# Substitutions in a nanobody against a Bacteroidales DUF1232 protein

The target, a DUF1232 domain-containing protein from Bacteroidales: MDILSNVFGSPEQLWQYIKQYAVKAGRETTRTVLELYYVVKAPTTPVVDKVIIIGALAYQLLPKDLLSRNKFGILGLADNVATLAIAYNRVKHRVTPEIRTQVEDILNQWFTLIP

The starting nanobody, numbered sequentially along its chain: QVQLQESGGGLVQAGGSLRLSCAASGSFSRGFYMGWYRQAPGKLRELVAAIILSRIKIYADSVKGRFTISRDNAKNTVYLQMNSLKAEDTAVYYCNAVVADRDDFYDYWGQGTQVTVSS

The predicted pose of the binder on its target:
């Protein structure tokens, strides 16, 4: 089952949301999002953890008009950045050296406006 | 603490319908996700359907077009309408909720309800 495509339409669409997000978020918040992206794609990640990651990414990345308008829906969460950090803490043990290397390469590419 | 209570399981003929309910009770907190898993004998537990962030509905490919998930926010209850049931839908169905708290996500599971589809 591809939960990611169910929520975001496709992996390519999610990638575009992350890329647009990176412009505003800065390197370290973008690192967290990218690491979560690769953890959710890993076949070994449990389905419950995938749902948690995808929910946190959706809360961070999707336009608010695509999310619940119920004022009691996710009001218990402090904000979408805190939610992202909590999701990361749950799954950070699944961030492998390979994922860290892939993410670092992408960050260097996206944030290489340094002389 | 959240407690989940499933109901609506039973025996049904192939092609028939059942509606499962899962009511959340206990120390109320905000639902991040509620959904249904199932487990047939000798198989791993699999996701059937879920509602994420109170709006985004997801379905396993094997049930798309036949099953519909819905939520009654006032009752903290999620429903699974199961139509056009097949023998391969026979399983124990488990309700699952994930609740966000200050510093973690907590997942809760119901005890399960048996669905048996006879030919």
């Amino acid at each position: 089952m591809d939960i990611l495509s169910n929520v975001f339409g496709s992996p390519e669409q999610l990638w575009q949301y992350i890329k647009q997000y990176a412009v505003k978020a800065g390197r370290e918040t973008t690192r967290t999002v990218l690491e979560l992206y690769y953890v959710v794609k890993a076949p070994t990640t449990p389905v419950v953890d995938k749902v948690i990651i995808i929910g946190a990414l959706a809360y961070q990345l999707l336009p608010k008009d695509l999310l619940s308008r119920n004022k009691f829906g996710i009001l218990g969460l402090a904000d979408n950045v805190a939610t992202l950090a909590i999701a990361y803490n749950r799954v950070k043990h699944r961030v492998t050296p390979e994922i860290r290397t892939q993410v670092e390469d992408i960050l260097n590419q996206w944030f290489t406006l340094i002389p | 603490q959240v407690q989940l209570q499933e109901s609506g399981g039973g025996l049904v003929q192939a092609g028939g319908s059942l509606r499962l309910s899962c009511a959340a009770s206990g120390s109320f907190s905000r639902g991040f996700y509620m959904g249904w898993y199932r487990q047939a004998p000798g198989k791993l537990r699999e996701l059937v359907a879920a509602i994420i962030l109170s709006r985004i509905k997801i379905y396993a490919d094997s049930v798309k077009g036949r099953f519909t998930i819905s939520r009654d926010n006032a009752k903290n209850t999620v429903y699974l309408q199961m139509n056009s049931l097949k023998a391969e839908d026979t399983a124990v169905y488990y309700c699952n909720a994930v609740v966000a708290d200050r510093d973690d996500f907590y997942d809760y599971w119901g005890q399960g309800t048996q669905v048996t589809v006879s030919s």

All structures and binding effects described here are predictions, and none has been measured.

## Arg55Ser + Ala100Gln

What happens when the binder's Arg55 (CDR2), resting on target Leu67 and Ser68, becomes serine, and Ala100 (CDR3), against target Leu77, becomes glutamine?

The pair comes out ahead in the prediction and becomes the template for further substitutions. Ser55 hydrogen-bonds to the backbone of target Leu67. Gln100 reaches target Ile86 and hydrogen-bonds to Thr83 and the Ala78 backbone. These new bonds may explain the gain, though neither substitution is tested alone.

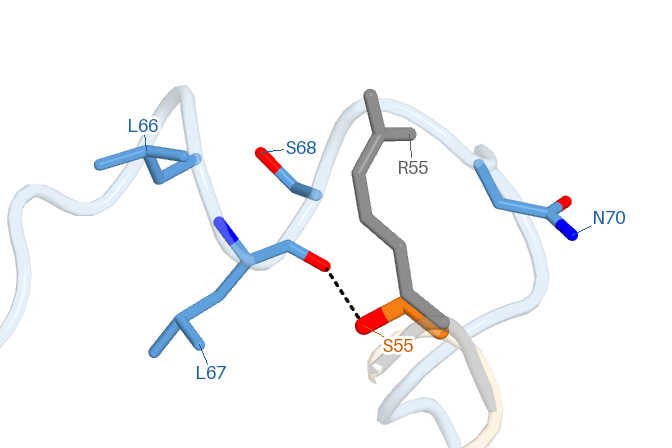
Arg55Ser near target Leu66, Leu67 and Ser68, with the old side chain gray, the new one orange and the target blue. Only one of the repeated predictions is pictured each time, with dashes for its possible hydrogen bonds; the discussion ignores those that don't recur across predictions.

## Ile58Leu + Phe105Leu

The binder's Ile58 (CDR2) touches target Ile3 and Asn6, while Phe105 (CDR3) lies against target Ile52, Ile86, Ala87 and Arg90. How does leucine fare in both places?

Predicted binding is about level, so the template stays. Leu58 keeps the same partners. Leu105 loses target Ala87 and Arg90, including a backbone hydrogen bond, but still covers Ile52 and Ile86, perhaps the essential part.

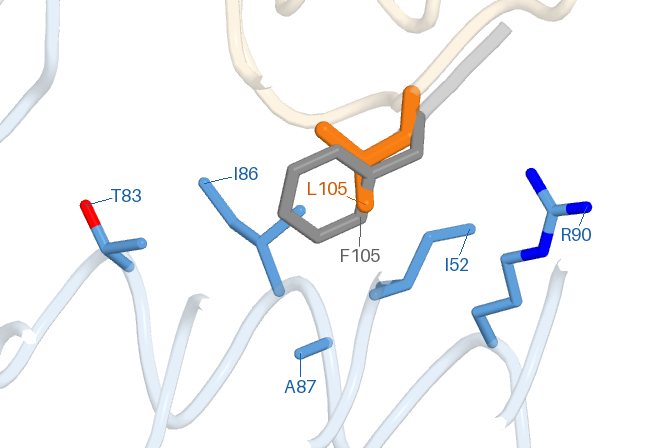
Phe105Leu beside target Ile52, Ile86, Ala87 and Arg90.

## Ile52Thr + Leu53Val

In CDR2, the binder's Ile52 meets target Val51, and Leu53 meets target Tyr59 and Ile74. What do threonine and valine do here?

This variant is a far poorer predicted binder and is dropped. The nanobody shifts, leaving Thr52 only grazing target Gly55, and Val53 grazing Leu77. The shorter side chains probably cannot reach the original hydrophobic partners.

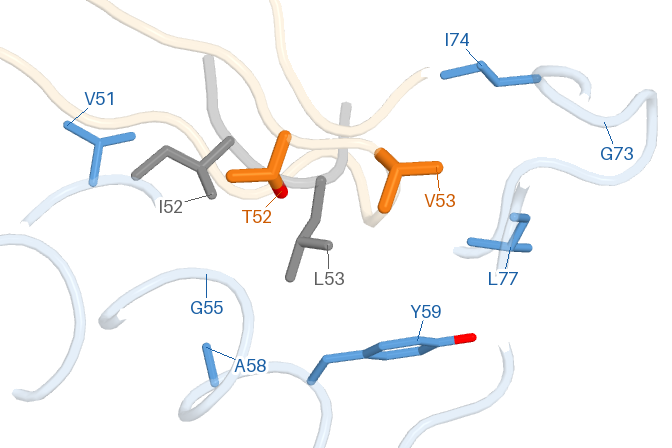
Ile52Thr + Leu53Val near target Val51, Gly55, Tyr59 and Ile74.

## Phe32Ser + Tyr59Val

The binder's Phe32 (CDR1) covers target Ile52, Gly55, Leu77 and Thr83, and the backbone of its Tyr59 (CDR2) hydrogen-bonds to target Asn6. What follows from serine and valine, respectively?

The design falls far behind the template in the prediction, with no reliable placement on the target. The loss of Phe32 is the likelier cause, since serine cannot cover that largely nonpolar surface, whereas a backbone bond needs no particular side chain.

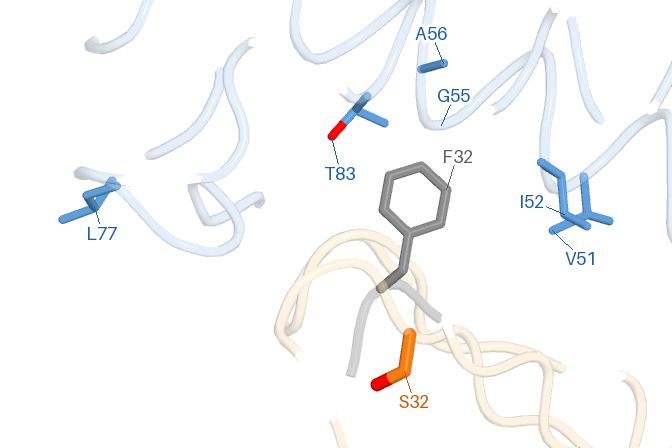
Phe32Ser beside target Ile52, Gly55, Leu77 and Thr83.

## Ser54Leu + Tyr59Ile

The binder's Ser54 (CDR2) hydrogen-bonds to the backbone of target Gly73. What if it becomes leucine while binder Tyr59, bonded to target Asn6, becomes isoleucine?

The prediction hardly moves, and the template stands. Leu54 trades its bond for contact with target Leu75. Ile59 keeps the backbone bond to Asn6, suggesting that the tyrosine ring is dispensable.

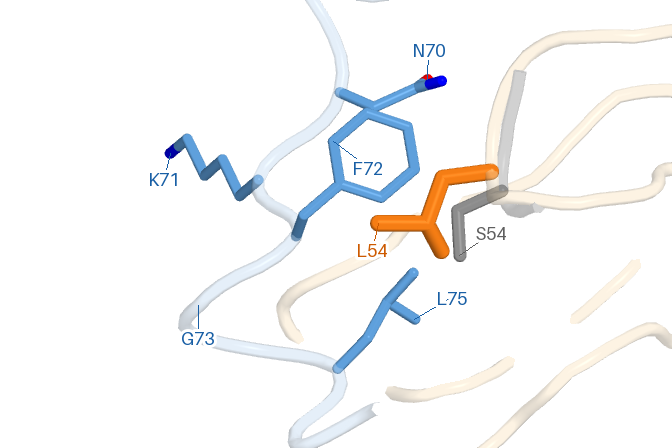
Ser54Leu near target Phe72, Gly73 and Leu75.

## Ser54Phe + Ser55Arg

The binder's Ser54 and Ser55 bond to the target backbone at Gly73 and Leu67. How do phenylalanine and a restored arginine compare?

They come out about even in the prediction and are not kept. Phe54 lies on target Gly73 and Ile74. Arg55 retains the Leu67 bond and adds packing, but sits near the like charge of target Arg69, which may offset any benefit.

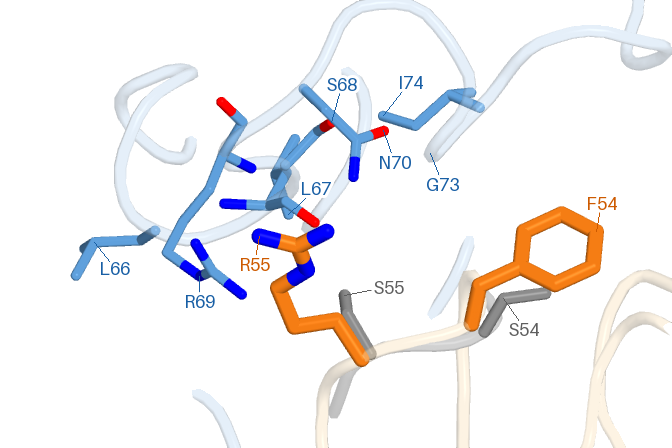
Ser54Phe + Ser55Arg near target Leu67, Arg69, Gly73 and Ile74.

## Arg30Glu + Asp107Leu

The binder's Arg30 (CDR1) bonds to the backbone of target Phe72, and Asp107 (CDR3) touches target Val48 and forms a salt bridge with Arg90. What is the effect of glutamate at 30 and leucine at 107?

The result is a much poorer predicted binder with no dependable pose, and it is discarded. Glutamate cannot donate arginine's hydrogen bond, and leucine may fit badly beside target Val48. The two effects cannot be separated.

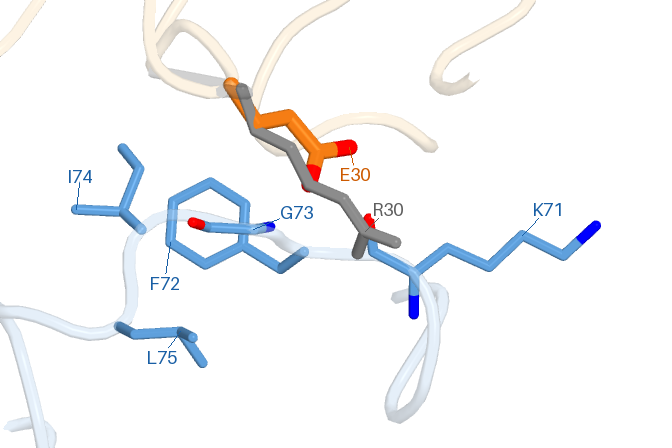
Arg30Glu near target Lys71, Phe72 and Gly73.

## Ile52Met + Asp107Ser

What if the binder's Ile52, on target Val51, becomes methionine, and Asp107, contacting target Val48 and Arg90, becomes serine?

This pair comes out behind in the prediction, so the template holds. Met52 moves to target Ile54 and Gly55, and Ser107 finds no lasting partner. Both give up contact with a target valine, which may be the cost, along with the salt bridge.

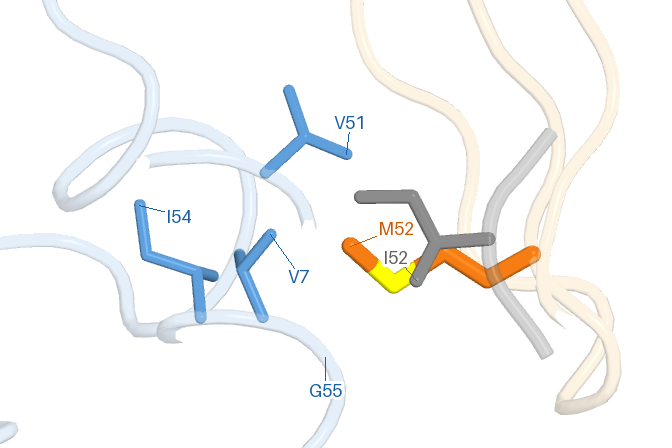
Ile52Met beside target Val51, Ile54 and Gly55.

## Tyr33Arg + Phe105Val

The binder's Tyr33 (CDR1) rests on target Val51, and Phe105 spans target Ile52, Ile86, Ala87 and Arg90. How do arginine at 33 and valine at 105 perform?

The variant lands far behind in the prediction, without a trustworthy pose, and is set aside. Arginine would bring a charge to a nonpolar spot, and valine may be too short to bridge target Ile52 and Ile86.

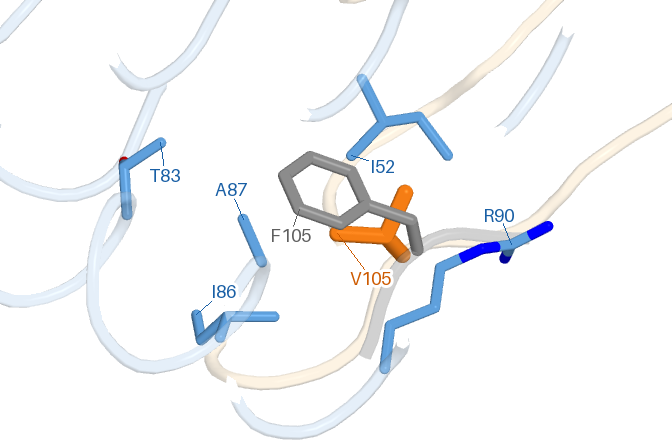
Phe105Val laid onto the template's pose, near target Ile52, Ile86 and Arg90.

## Tyr33Met + Asp107Val

Suppose the binder's Tyr33, on target Val51, becomes methionine, and Asp107, against target Val48 and Arg90, becomes valine. What changes?

This is a better predicted binder and takes over as the template. Met33 keeps target Val51, and Val107 keeps Val48 while giving up the salt bridge. Nonpolar side chains of modest size plausibly suit these valines, though the credit is shared. The bridge from position 107 appears unnecessary.

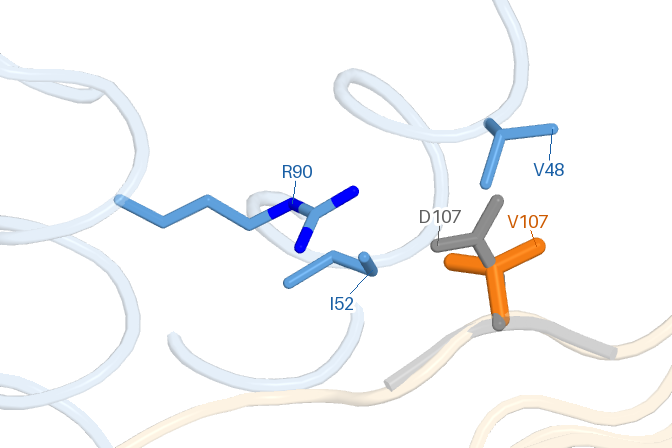
Asp107Val beside target Val48, Ile52 and Arg90.

## Ile52Glu + Ser55Met

The binder's Ile52 still sits on target Val51, while Ser55 now only brushes target Leu66 and Leu67. What do glutamate at 52 and methionine at 55 bring?

The design comes out far behind in the prediction, with no convincing bound position, and is dropped. Burying a charge against target Val51 is the likelier problem, since position 55 has already accommodated a long side chain.

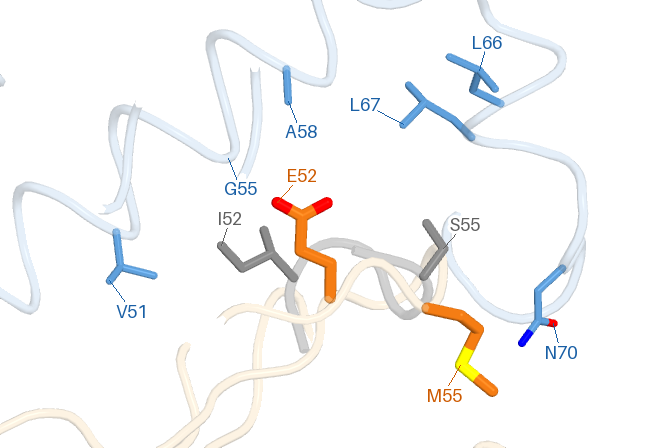
Ile52Glu + Ser55Met laid onto the template's pose, near target Val51, Leu66 and Leu67.

## Gly31Leu + Ser55Lys

The binder's Gly31 (CDR1) has no regular target partner, and Ser55 lightly touches target Leu66 and Leu67. How do leucine and lysine, respectively, fare?

Predicted binding is essentially unchanged, as is the template. Leu31 finds no partner, while Lys55 lies along both target leucines. Binder Arg30 gains a salt bridge to target Asp79, but binder Phe32 loses target Ile52, so gains and losses may cancel.

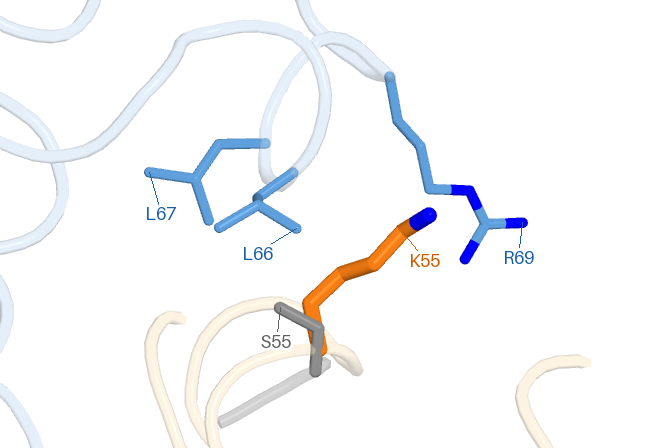
Ser55Lys beside target Leu66, Leu67 and Arg69.

## Leu53Asp + Asp101Pro

What happens when the binder's Leu53, against target Tyr59, becomes aspartate, and Asp101 (CDR3), skimming target Ile86, becomes proline?

The variant is a poorer predicted binder and goes no further. Asp53 contacts target Phe72 instead, Pro101 has no stable contact, and binder Ile52 slips off target Val51. Losing leucine's hydrophobic packing probably hurts, although proline could also constrain CDR3.

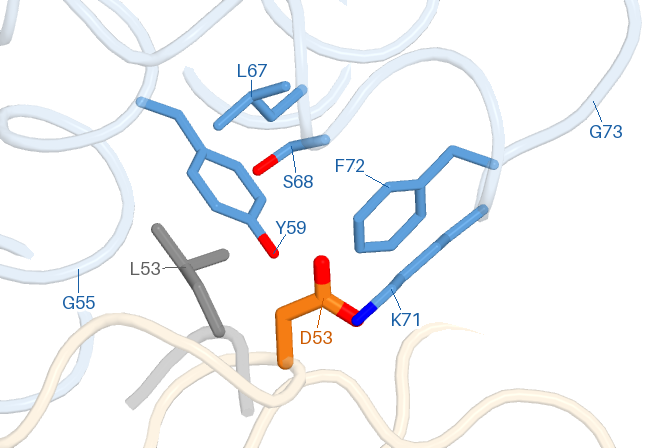
Leu53Asp near target Tyr59, Leu67 and Phe72.

## Phe105Leu + Val107Trp

The binder's Phe105 covers target Ile52, Ile86, Ala87 and Arg90, and Val107 touches target Val48. What comes of leucine at 105 with tryptophan at 107?

The pair drops far behind in the prediction, yields no credible pose and is not kept. Because Leu105 is tolerated in an earlier trial, suspicion falls on tryptophan, which may be too bulky beside target Val48.

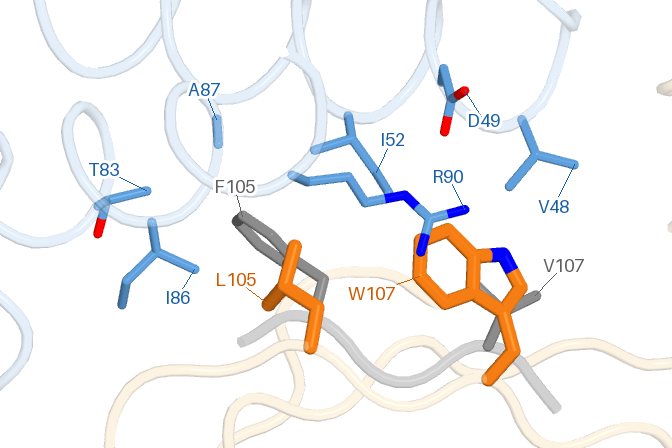
Phe105Leu + Val107Trp near target Val48, Ile52, Ile86 and Arg90.

## Ser55Lys + Val98Ile

The binder's Ser55 grazes target Leu66 and Leu67, and Val98 (CDR3) meets target Ile52. What do lysine at 55 and isoleucine at 98 do together?

They come out ahead in the prediction and form the new template. Lys55 lies against target Leu66 and hydrogen-bonds to its backbone, while Ile98 reaches target Val51 as well as Ile52. Lysine brings no gain when paired with Leu31, so fuller packing by Ile98 may matter more, though it is never tested alone.

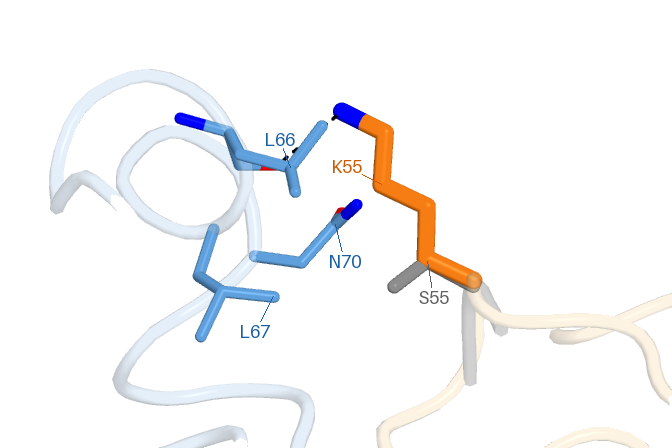
Ser55Lys beside target Leu66, Leu67 and Asn70.

## Ser54Thr + Phe105Trp

The binder's Ser54 just reaches target Gly73, and Phe105 contacts target Ile52, Ile86 and Ala87, with a backbone bond to Arg90. How do threonine and tryptophan compare?

The variant is neither a better nor a poorer predicted binder, so the template remains. Thr54 makes no lasting contact. Trp105 adds target Thr83 and a bond to the Ile86 backbone, but binder Asp104 loses its salt bridge to target Arg90, perhaps balancing the gain.

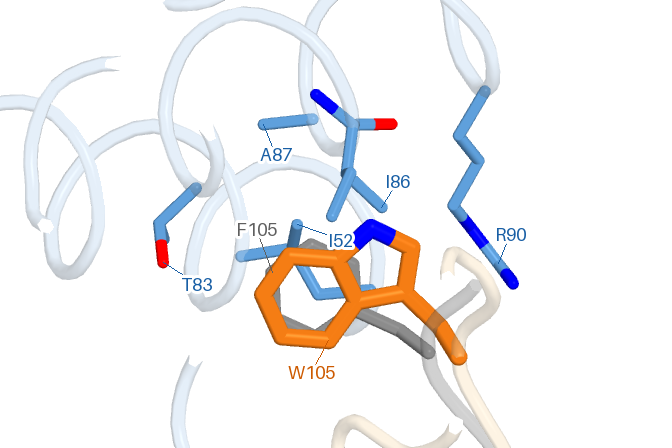
Phe105Trp beside target Ile52, Thr83, Ile86 and Arg90.

## What this target wants from a binder

The best design carries Tyr33Met + Arg55Lys + Val98Ile + Ala100Gln + Asp107Val and is a far better predicted binder than the start: QVQLQESGGGLVQAGGSLRLSCAASGSFSRGFMMGWYRQAPGKLRELVAAIILSKIKIYADSVKGRFTISRDNAKNTVYLQMNSLKAEDTAVYYCNAIVQDRDDFYVYWGQGTQVTVSS

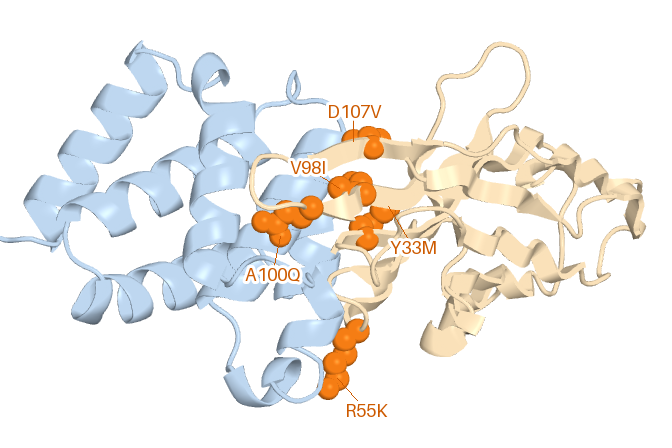
The final complex, with the target pale blue, the binder pale orange and side chains that differ from the start as orange spheres.

The predictions favor close hydrophobic coverage of the target helix bearing Val47, Val48, Val51, Ile52 and Gly55. On the binder, that means a ring at 32, methionine at 33, isoleucine at 52 and 98, and a compact valine at 107. Binder Leu53 covers target Tyr59, while binder Leu47, Ile56 and Ile58 meet the target's N-terminal stretch. Position 105 suits a large hydrophobic side chain bridging target Ile52 and Ile86.

Around this core, the favored design uses polar links: binder Gln100 to target Thr83, binder Asp104 to target Arg90, binder Lys55 to the backbone of target Leu66, and the backbone of binder residue 59 to target Asn6. Binder position 54 tolerates varied side chains.

Since every trial pairs substitutions, individual effects remain inferences. With that caution, the predictions argue against charges at binder positions 33, 52 and 53, short side chains at 32, 52, 53 and 105, and bulk at 107. Glutamate at 30 is also suspect.